# Shaping a minibinder for an IS200-like transposase domain

The target is a bacterial protein containing a transposase IS200-like domain.

Target sequence: MQYRRATIEGGTYFFTLVTHKRQRLLSLPTNVSLLRNIFRDVMQQHPFIIDAFVLLPDHLHCLWTLPQGDRNFSTRWRLIKSYFSRQCITLSQENLSTSRQNKKERAIWQRSFWEHLIRDEVDFKNHLEYIHYNPVKHGLVKAPKDWEYSSFHRSVRQGTYDITWGAGQGIVFDSNIGKE

The site spans a helix that includes Arg36, Arg40 and Gln44, neighbouring strands bearing Ile49, Asp51 and Thr65, and a helical patch around Arg154 and Gln158. The binder has 70 residues and meets it with three helices and their loops.

Starting binder: MREPLSPEALADLSREVYELLRARSSSPSSDALSDEELERFIGFVAQVLERFPGLPPTPEAVLEDQFNAF

Structure prediction before any mutation:
């Protein structure tokens, strides 16, 4: 099977990461704080712009822009996934030795993640809206403003959206936008 | 609408952003940035300011925007 991963220096990428067995652990407040700290730690050596982000109980979506001269999102996710797996609060505790770190990561995350290189401004806008509407799409809330763990609130402060955007609407996205 | 920072001001801001990032890190890097890493970080800060034109060009605002993204 031939697979081609598009990477470019300074690119903007859409990502989806899913927990193992869709465990609903990502939106636990302690784990949210942990993930924020891990992003901060990774950014010291591997900076990236968070253009958009949403954290759901069993998966996350984001848009990242990498610095000019850099296409290495793989290292960033490897570090983030590894650090999170070591420290997160789980729904089921297991005693794991240090030599079982790979098993620990596979207990938290599905092995692969989805990535998509953003092609143009229309593609960017569609993925941005998908990210911010995602909690409504999943029936977690009735409006994007009601989901705390989202870049929607930053976007409202910056004037991209009215606070009521996505409320009471059945927004439908192209079937090829977003994997989860 | 925003006037661009001079190269010197952008470099100064970028060094301040990095130092603030280190100060708030749970695992701060022990080494100063190399010249190559600094240039890359300058590029990062320039991109943030370009992407978010209403953002004040201060270290706190740049990091707040990125850390409070979600």
């Amino acid at each position: 099977m031939q697979y081609r991963r598009a990477t470019i220096e300074g690119g903007t990428y859409f990502f989806t990461l899913v927990t193992h067995k869709r465990q609903r652990l990502l939106s636990l407040p302690t784990n949210v704080s942990l993930l924020r700290n891990i992003f901060r730690d990774v950014m010291q050596q591997h900076p990236f712009i968070i253009d958009a982000f949403v954290l759901l109980p069993d998966h996350l979506h984001c848009l990242w822009t990498l610095p000019q001269g850099d296409r290495n999102f793989s290292t960033r996710w490897r570090l983030i996934k590894s650090y999170f797996s070591r420290q997160c609060i789980t729904l089921s505790q297991e005693n794991l030795s240090t030599s079982r770190q790979n098993k620990k990561e596979r207990a938290i995350w599905q092995r692969s993640f989805w990535e998509h290189l953003i092609r143009d401004e229309v593609d960017f806008k569609n993925h941005l809206e998908y990210i911010h509407y995602n909690p409504v799409k999943h029936g977690l809330v009735k409006a994007p403003k009601d989901w705390e763990y989202s870049s929607f609130h930053r976007s409202v402060r910056q004037g991209t959206y009215d606070i009521t955007w996505g409320a009471g609407q059945g927004i439908v996205f192209d079937s090829n936008i977003g994997k989860e | 609408m925003r006037e661009p920072l001079s190269p010197e001001a952008l470099a100064d801001l970028s060094r301040e952003v990095y130092e603030l990032l280190r100060a708030r890190s749970s695992s701060p890097s022990s080494d100063a940035l190399s010249d190559e890493e600094l240039e890359r970080f300058i590029g990062f800060v320039a991109q943030v300011l370009e992407r978010f034109p209403g953002l004040p060009p201060t270290p706190e605002a740049v990091l707040e925007d990125q850390f409070n993204a979600f």

All structures here are models, and every verdict on binding comes from computation, not experiment. Each round mutates the reference, meaning the best binder so far, and is judged against it.

## The rim around target Gln44 and Gln45

Round 1 tries Glu37Phe in the binder's second helix, where the glutamate only grazes target Gln45. The variant ranks about level with the starting design, which remains the reference. The new ring does rest against Gln45, but that contact brings no evident gain here.

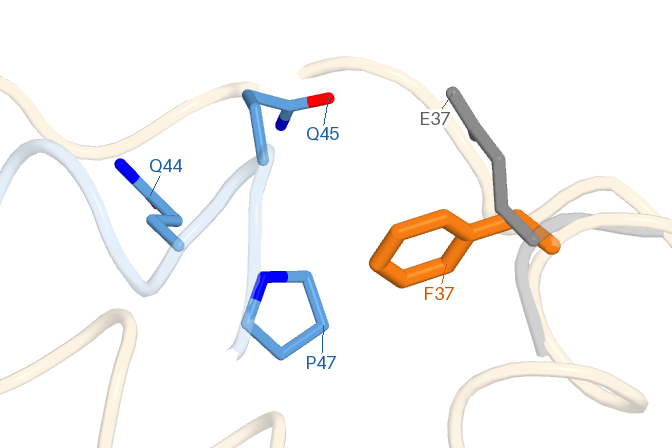
Glu37Phe beside target Gln44, Gln45 and Pro47, with the old side chain in gray, the new one in orange and target residues in blue. Dashes in these pictures mark polar contacts in a single prediction; only those that persist from model to model count as bonds in the text.

Round 2 makes Pro28Thr, at a loop proline that just brushes target Gln44. Predicted affinity falls. Threonine finds no lasting partner, and the binder's first helix loses packing against target Arg40, Met43 and Gln44. Proline restricts its backbone, so it may help by positioning its neighbours.

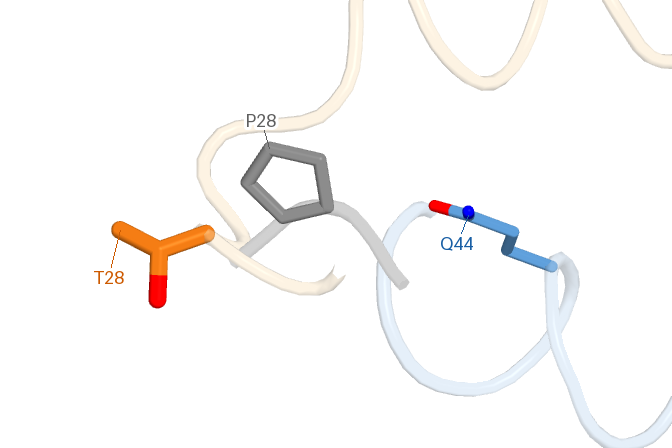
Pro28Thr near target Gln44.

Round 3 replaces the same lightly touching proline through Pro28Gln. This too is a poorer predicted binder. Glutamine makes no stable contact, and the backbones of binder Ser27 and Ser29 lose their hydrogen bonds to target Gln44. Both substitutions point to a role for proline in shaping the loop.

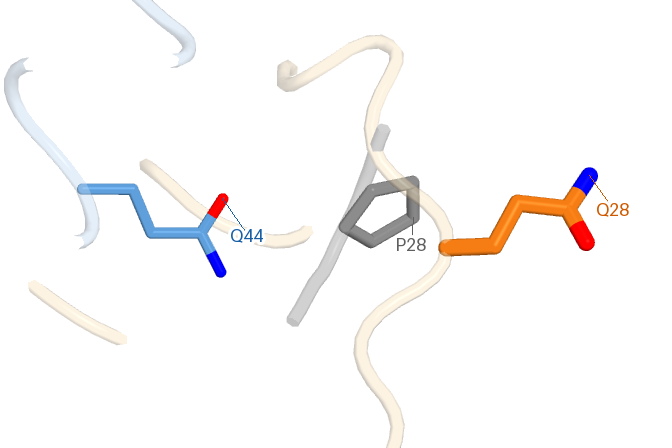
Pro28Gln and target Gln44.

In round 4, Leu21Ile alters a first-helix leucine lying against target Arg40, Met43 and Gln44. The design ranks lower. Isoleucine keeps only Gln44, and binder Ser25 loses its hydrogen bond to that residue. Branching closer to the backbone probably costs reach across this surface.

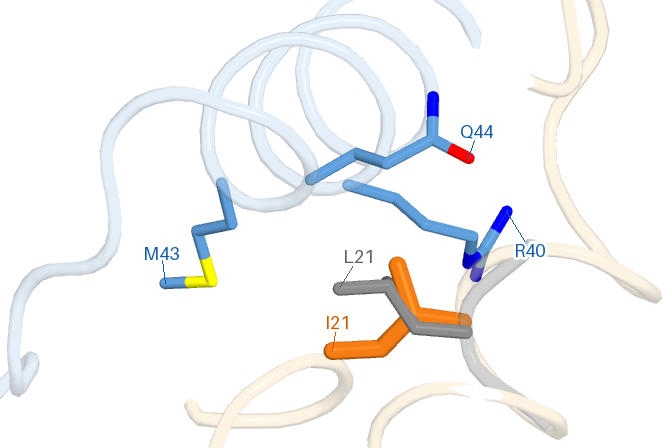
Leu21Ile facing target Arg40, Met43 and Gln44.

## The strands and the hydrophobic pocket

Round 5 reverses a charge with Arg51Glu. The binder's arginine forms a salt bridge with target Asp51 and hydrogen bonds to Thr12 and Thr65. The result is inferior by the score. Those interactions disappear and the glutamate sits near Asp51, so repulsion likely replaces attraction.

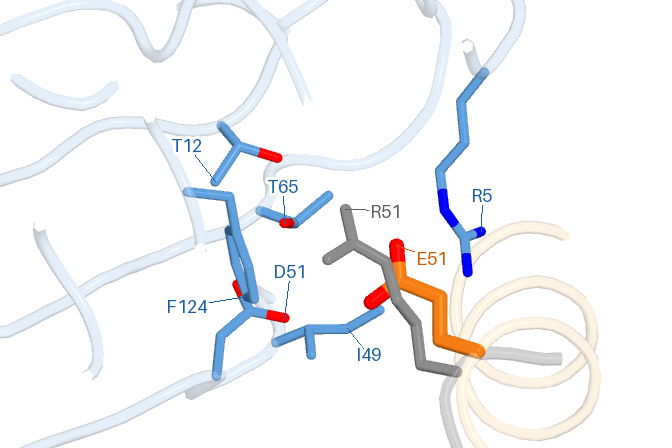
Arg51Glu among target Thr12, Ile49, Asp51 and Thr65.

Round 6 tests Phe70Ser at the binder's C-terminus, whose ring nestles among target Leu35, Arg36, Phe39, Phe53 and Ser150. Predicted affinity drops. Serine offers only a backbone hydrogen bond to target Arg157, and binder Asp65 and Gln66 lose contacts as well. A small polar side chain seems unable to anchor the tail in this largely hydrophobic pocket.

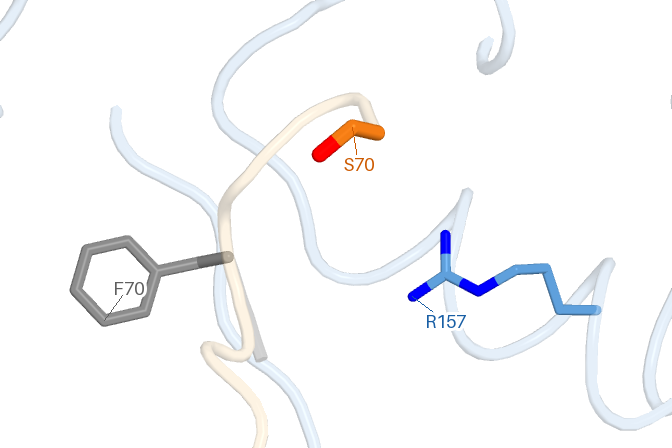
Phe70Ser with target Arg157, the old binder overlaid on the new pose.

Round 7 combines Phe44Tyr + Phe70Trp. The first ring covers target Pro47, Phe48 and Ile49, and the second occupies the pocket. The pair is a better predicted binder and becomes the reference. Tyr44 keeps the same partners, while Trp70 reaches target Leu55 in place of Phe39, and binder Arg51 now leans on target Ile49. Fuller occupation of the pocket is a plausible cause, though either mutation could be responsible.

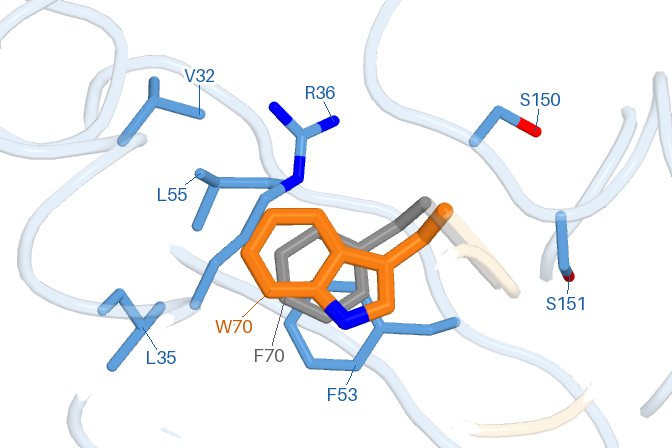
Phe70Trp amid target Leu35, Arg36, Phe53, Leu55 and Ser150.

## The flanks near target Gln158 and Arg40

Round 8 introduces Phe52Met, at a loop residue resting against target Arg154 and Gln158. Predicted affinity is essentially unchanged, so the reference stays. Methionine holds Gln158 but not Arg154, suggesting that a ring is dispensable here.

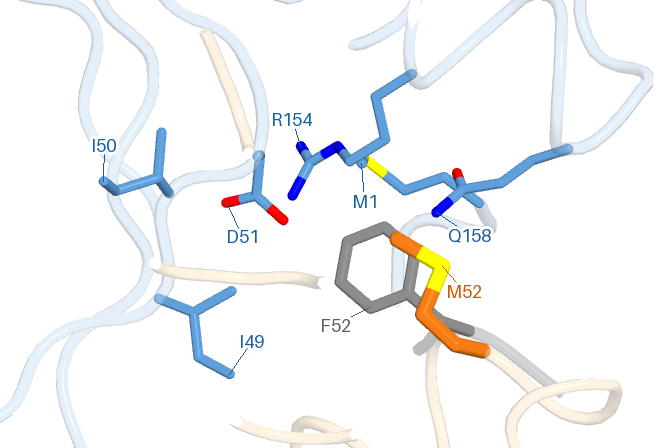
Phe52Met near target Ile49, Arg154 and Gln158.

Round 9 turns to Arg22Tyr in the first helix, where arginine has only glancing contact with target Gln44. It ranks lower. Tyrosine is just as peripheral, while binder Leu21 loses target Arg40 and binder Arg51 loses target Ile49. The local contacts do not explain those changes.

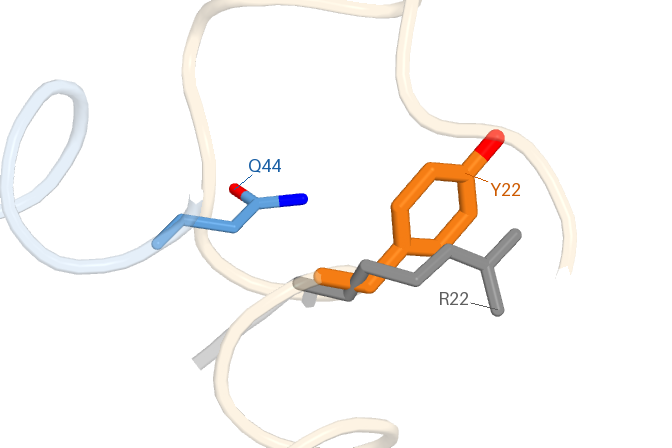
Arg22Tyr beside target Gln44.

Round 10 brings Phe41Tyr + Phe67Met + Ala69Arg. In the reference, Phe41 skims target Met43, Phe67 lies on Arg40 and Met43, and Ala69 touches Ile50 and Arg154. Predicted affinity falls. Tyr41 hydrogen bonds to the target's backbone at Gln44, and Arg69 does so at Ile50 and Asp51. However, position 67 loses its backbone bond to target Arg40, and packing by binder Leu21 and Arg51 thins. The new bonds apparently fail to compensate, and no single mutation can be blamed.

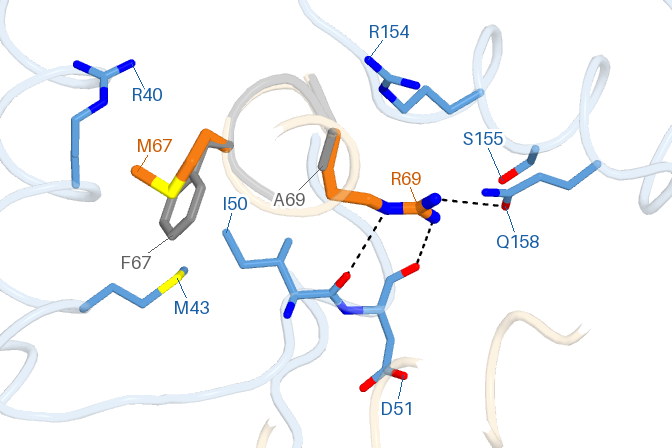
Ala69Arg and Phe67Met with target Arg40, Met43, Ile50, Asp51 and Arg154.

Round 11 applies Ser26Lys + Phe41Asn + Phe67Asp. Ser26 bonds through its backbone to target Asp41, Phe41 skims Met43, and Phe67 covers Arg40 and Met43. This is a far poorer predicted binder. Lys26 forms a salt bridge with target Asp41, but Asn41 has no steady partner, Asp67 loses Met43, and the binder shifts on the target. Exchanging both rings for small polar groups may remove support that a salt bridge cannot replace.

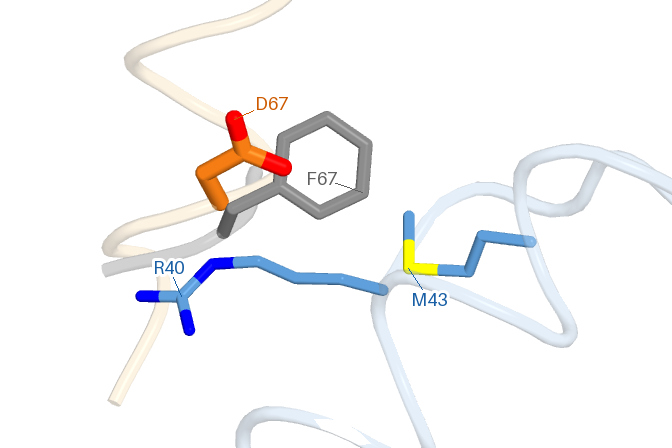
Phe67Asp next to target Arg40 and Met43.

Round 12 makes Gly54Arg + Asp65His + Phe67Tyr. Gly54 has no regular target contact, Asp65 forms a salt bridge with target Arg154 and a hydrogen bond to Gln158, and Phe67 covers Arg40 and Met43. Predicted affinity rises, and this becomes the reference. His65 lies against Arg154 and Gln158, Tyr67 keeps its predecessor's contacts, and Arg54 just reaches Gln158 and Gly159. Binder Gln47 also gains a hydrogen bond to the backbone of target Leu66. Packing may be an adequate substitute for the salt bridge, but the mutations' contributions cannot be separated.

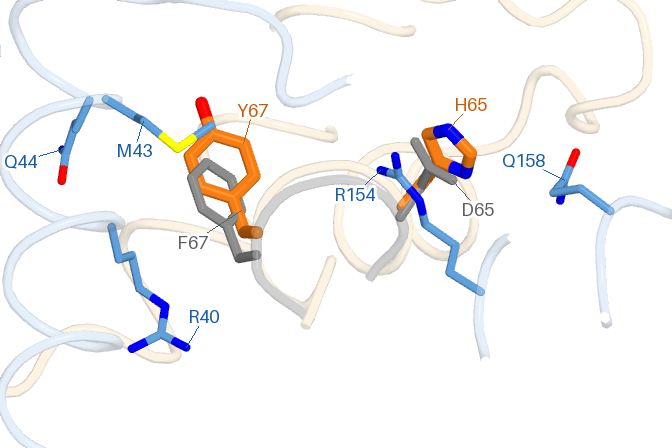
Phe67Tyr and Asp65His against target Arg40, Met43, Arg154 and Gln158.

## Around target Ile49

Round 13 tries Gln47Tyr, at the second-helix glutamine that touches target Ile49 and bonds to the Leu66 backbone. The design ranks much lower. Tyrosine contacts Ile49 and Thr65 but lacks that bond, and binder Arg51 loses both its Ile49 packing and its Thr65 hydrogen bond. The ring probably intrudes on the arginine's space.

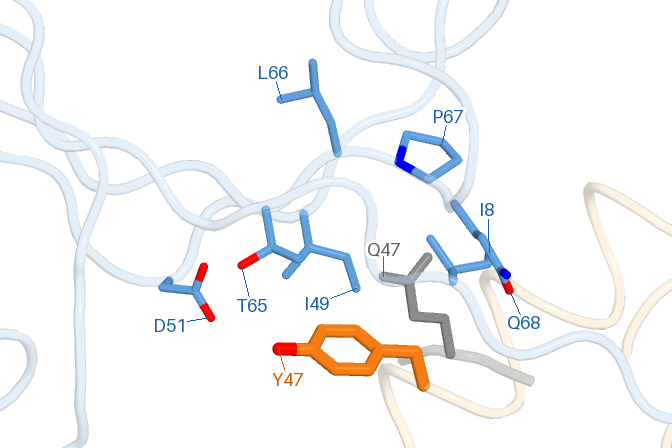
Gln47Tyr among target Ile49, Thr65, Leu66 and Pro67.

Round 14 pairs Tyr18Glu + Phe52Tyr. Tyr18 now only grazes target Gln44, and Phe52 rests on Ile49. The score hardly moves, and the reference is kept. Glu18 makes no lasting contact, while Tyr52 trades Ile49 for a hydrogen bond to target Asp51. Both positions may be tolerant, or their effects may cancel.

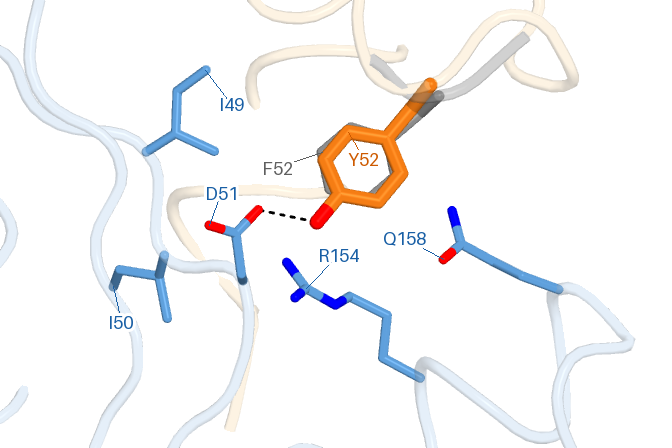
Phe52Tyr near target Ile49, Ile50 and Asp51.

Round 15 tests Leu21His + Phe52Lys + Asn68Asp. Here Leu21 touches target Gln44, Phe52 touches Ile49, and Asn68 hydrogen bonds to Arg40. The combination is inferior by the score. His21 bonds to the target's backbone at Arg40 and Gln44, and Lys52 to Gln158, but Asp68 only brushes nearby arginines. Binder Tyr44 loses a hydrogen bond to the backbone of target Phe48, and Tyr67 its backbone bond to target Arg40. These losses may outweigh the gains.

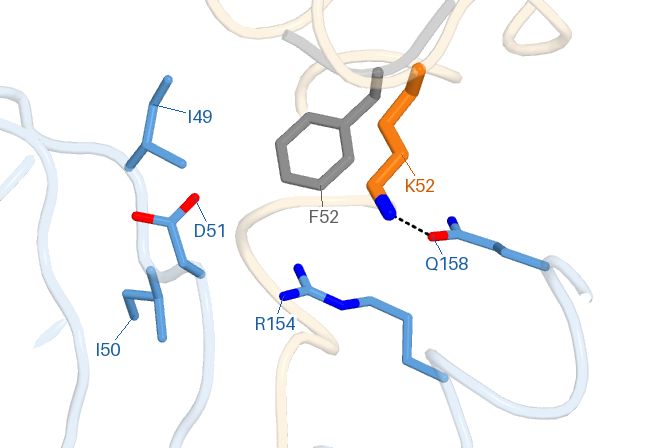
Phe52Lys with target Ile49, Arg154 and Gln158.

Round 16 joins Gln47Phe + Ala69Lys, replacing the glutamine bonded to target Leu66 and the alanine tucked against Ile50 and Arg154. Predicted affinity falls steeply. Phe47 touches Ile49 and Thr65 without the hydrogen bond, and binder Arg51 loses packing against Thr65. Lys69 only skims target Arg36, while binder Tyr67 and Trp70 lose backbone bonds. Crowding at 47 and a displaced tail could both contribute.

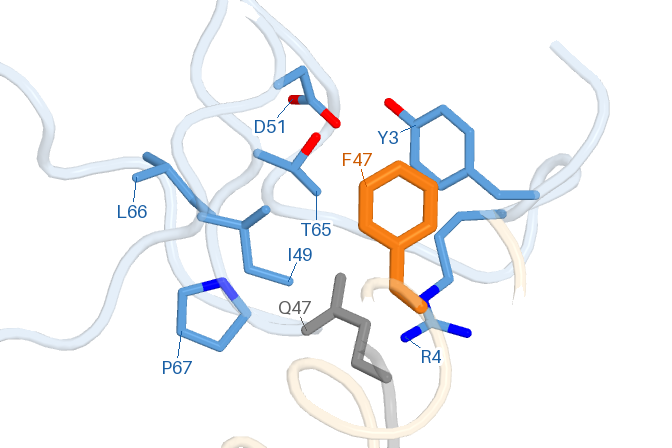
Gln47Phe beside target Ile49, Asp51, Thr65 and Leu66.

Round 17 makes Gln47Lys alone, at the same contact with target Ile49 and Leu66. It is a poorer predicted binder. Lysine keeps Ile49 but not the backbone bond, and binder Arg51 and Phe52 both lose packing. Since a flexible chain also does worse, ring bulk cannot be the whole story, and glutamine's amide probably matters.

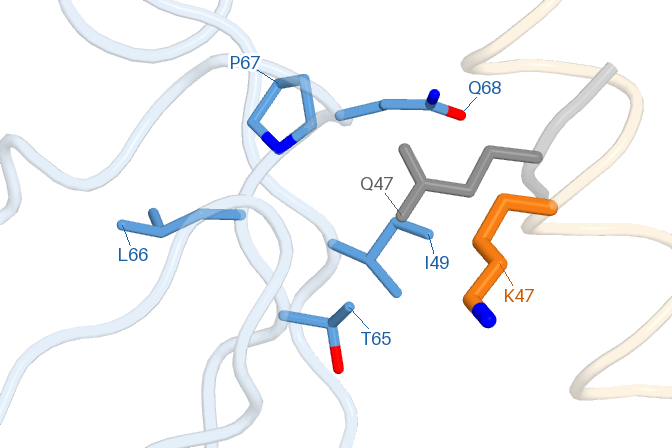
Gln47Lys near target Ile49, Thr65 and Leu66.

## The edge at target Gln45

Round 18 repeats Glu37Phe on the current reference, where the glutamate has no steady target contact. This time the design ranks higher and becomes the reference. The ring again lies against target Gln45, but now binder Tyr18 hydrogen bonds to Gln45 and binder Gln66 to the backbone of target Phe48. The contrast with round 1 suggests that this ring's value depends on the surrounding interface.

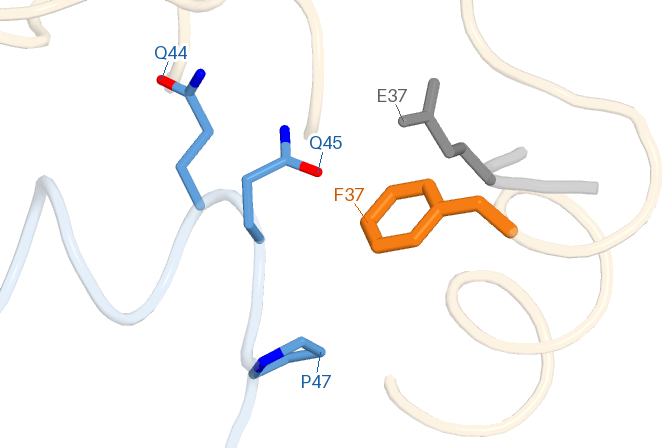
Glu37Phe alongside target Gln44, Gln45 and Pro47.

## What this target wants

The best design, from round 18, carries Glu37Phe + Phe44Tyr + Gly54Arg + Asp65His + Phe67Tyr + Phe70Trp. It ranks far higher than the start, and its interface is predicted with confidence.

Final binder: MREPLSPEALADLSREVYELLRARSSSPSSDALSDEFLERFIGYVAQVLERFPRLPPTPEAVLEHQYNAW

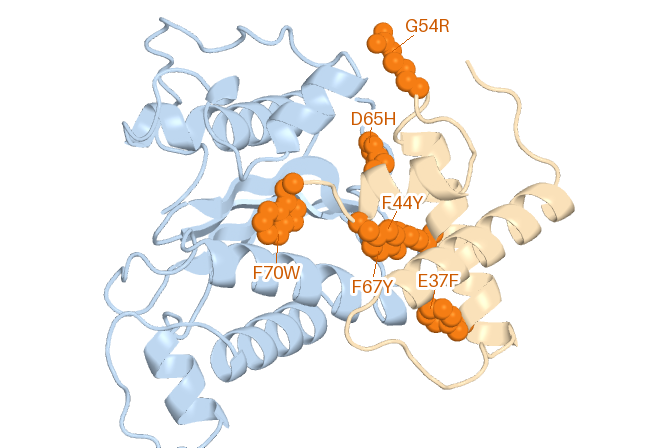
The whole final complex, with the target pale blue, the binder pale orange and side chains that differ from the start as orange spheres.

The predictions favor a large aromatic at binder position 70, in the pocket around target Leu35 and Phe53. On the strands they favor arginine at 51 opposite target Asp51, and glutamine at 47 to bond with the Leu66 backbone. The best design also has tyrosines at 44 and 67, covering target Ile49 and Met43 respectively, and histidine at 65 and arginine at 54 by target Gln158, though all of these arrived with other mutations.

At the rim, the models prefer the binder's Leu21, Arg22 and Pro28 to the replacements tried, and Phe37 helps once the other changes are in place. Binder position 52 tolerates methionine and apparently tyrosine.

The predictions argue against an acid at binder position 51, a small polar residue at 70, and rings or lysine at 47. Long basic residues at 69 and aspartate at 67 are suspect, although they were tested only in combinations. New hydrogen bonds and salt bridges tend not to raise predicted affinity when they come at the expense of established contacts.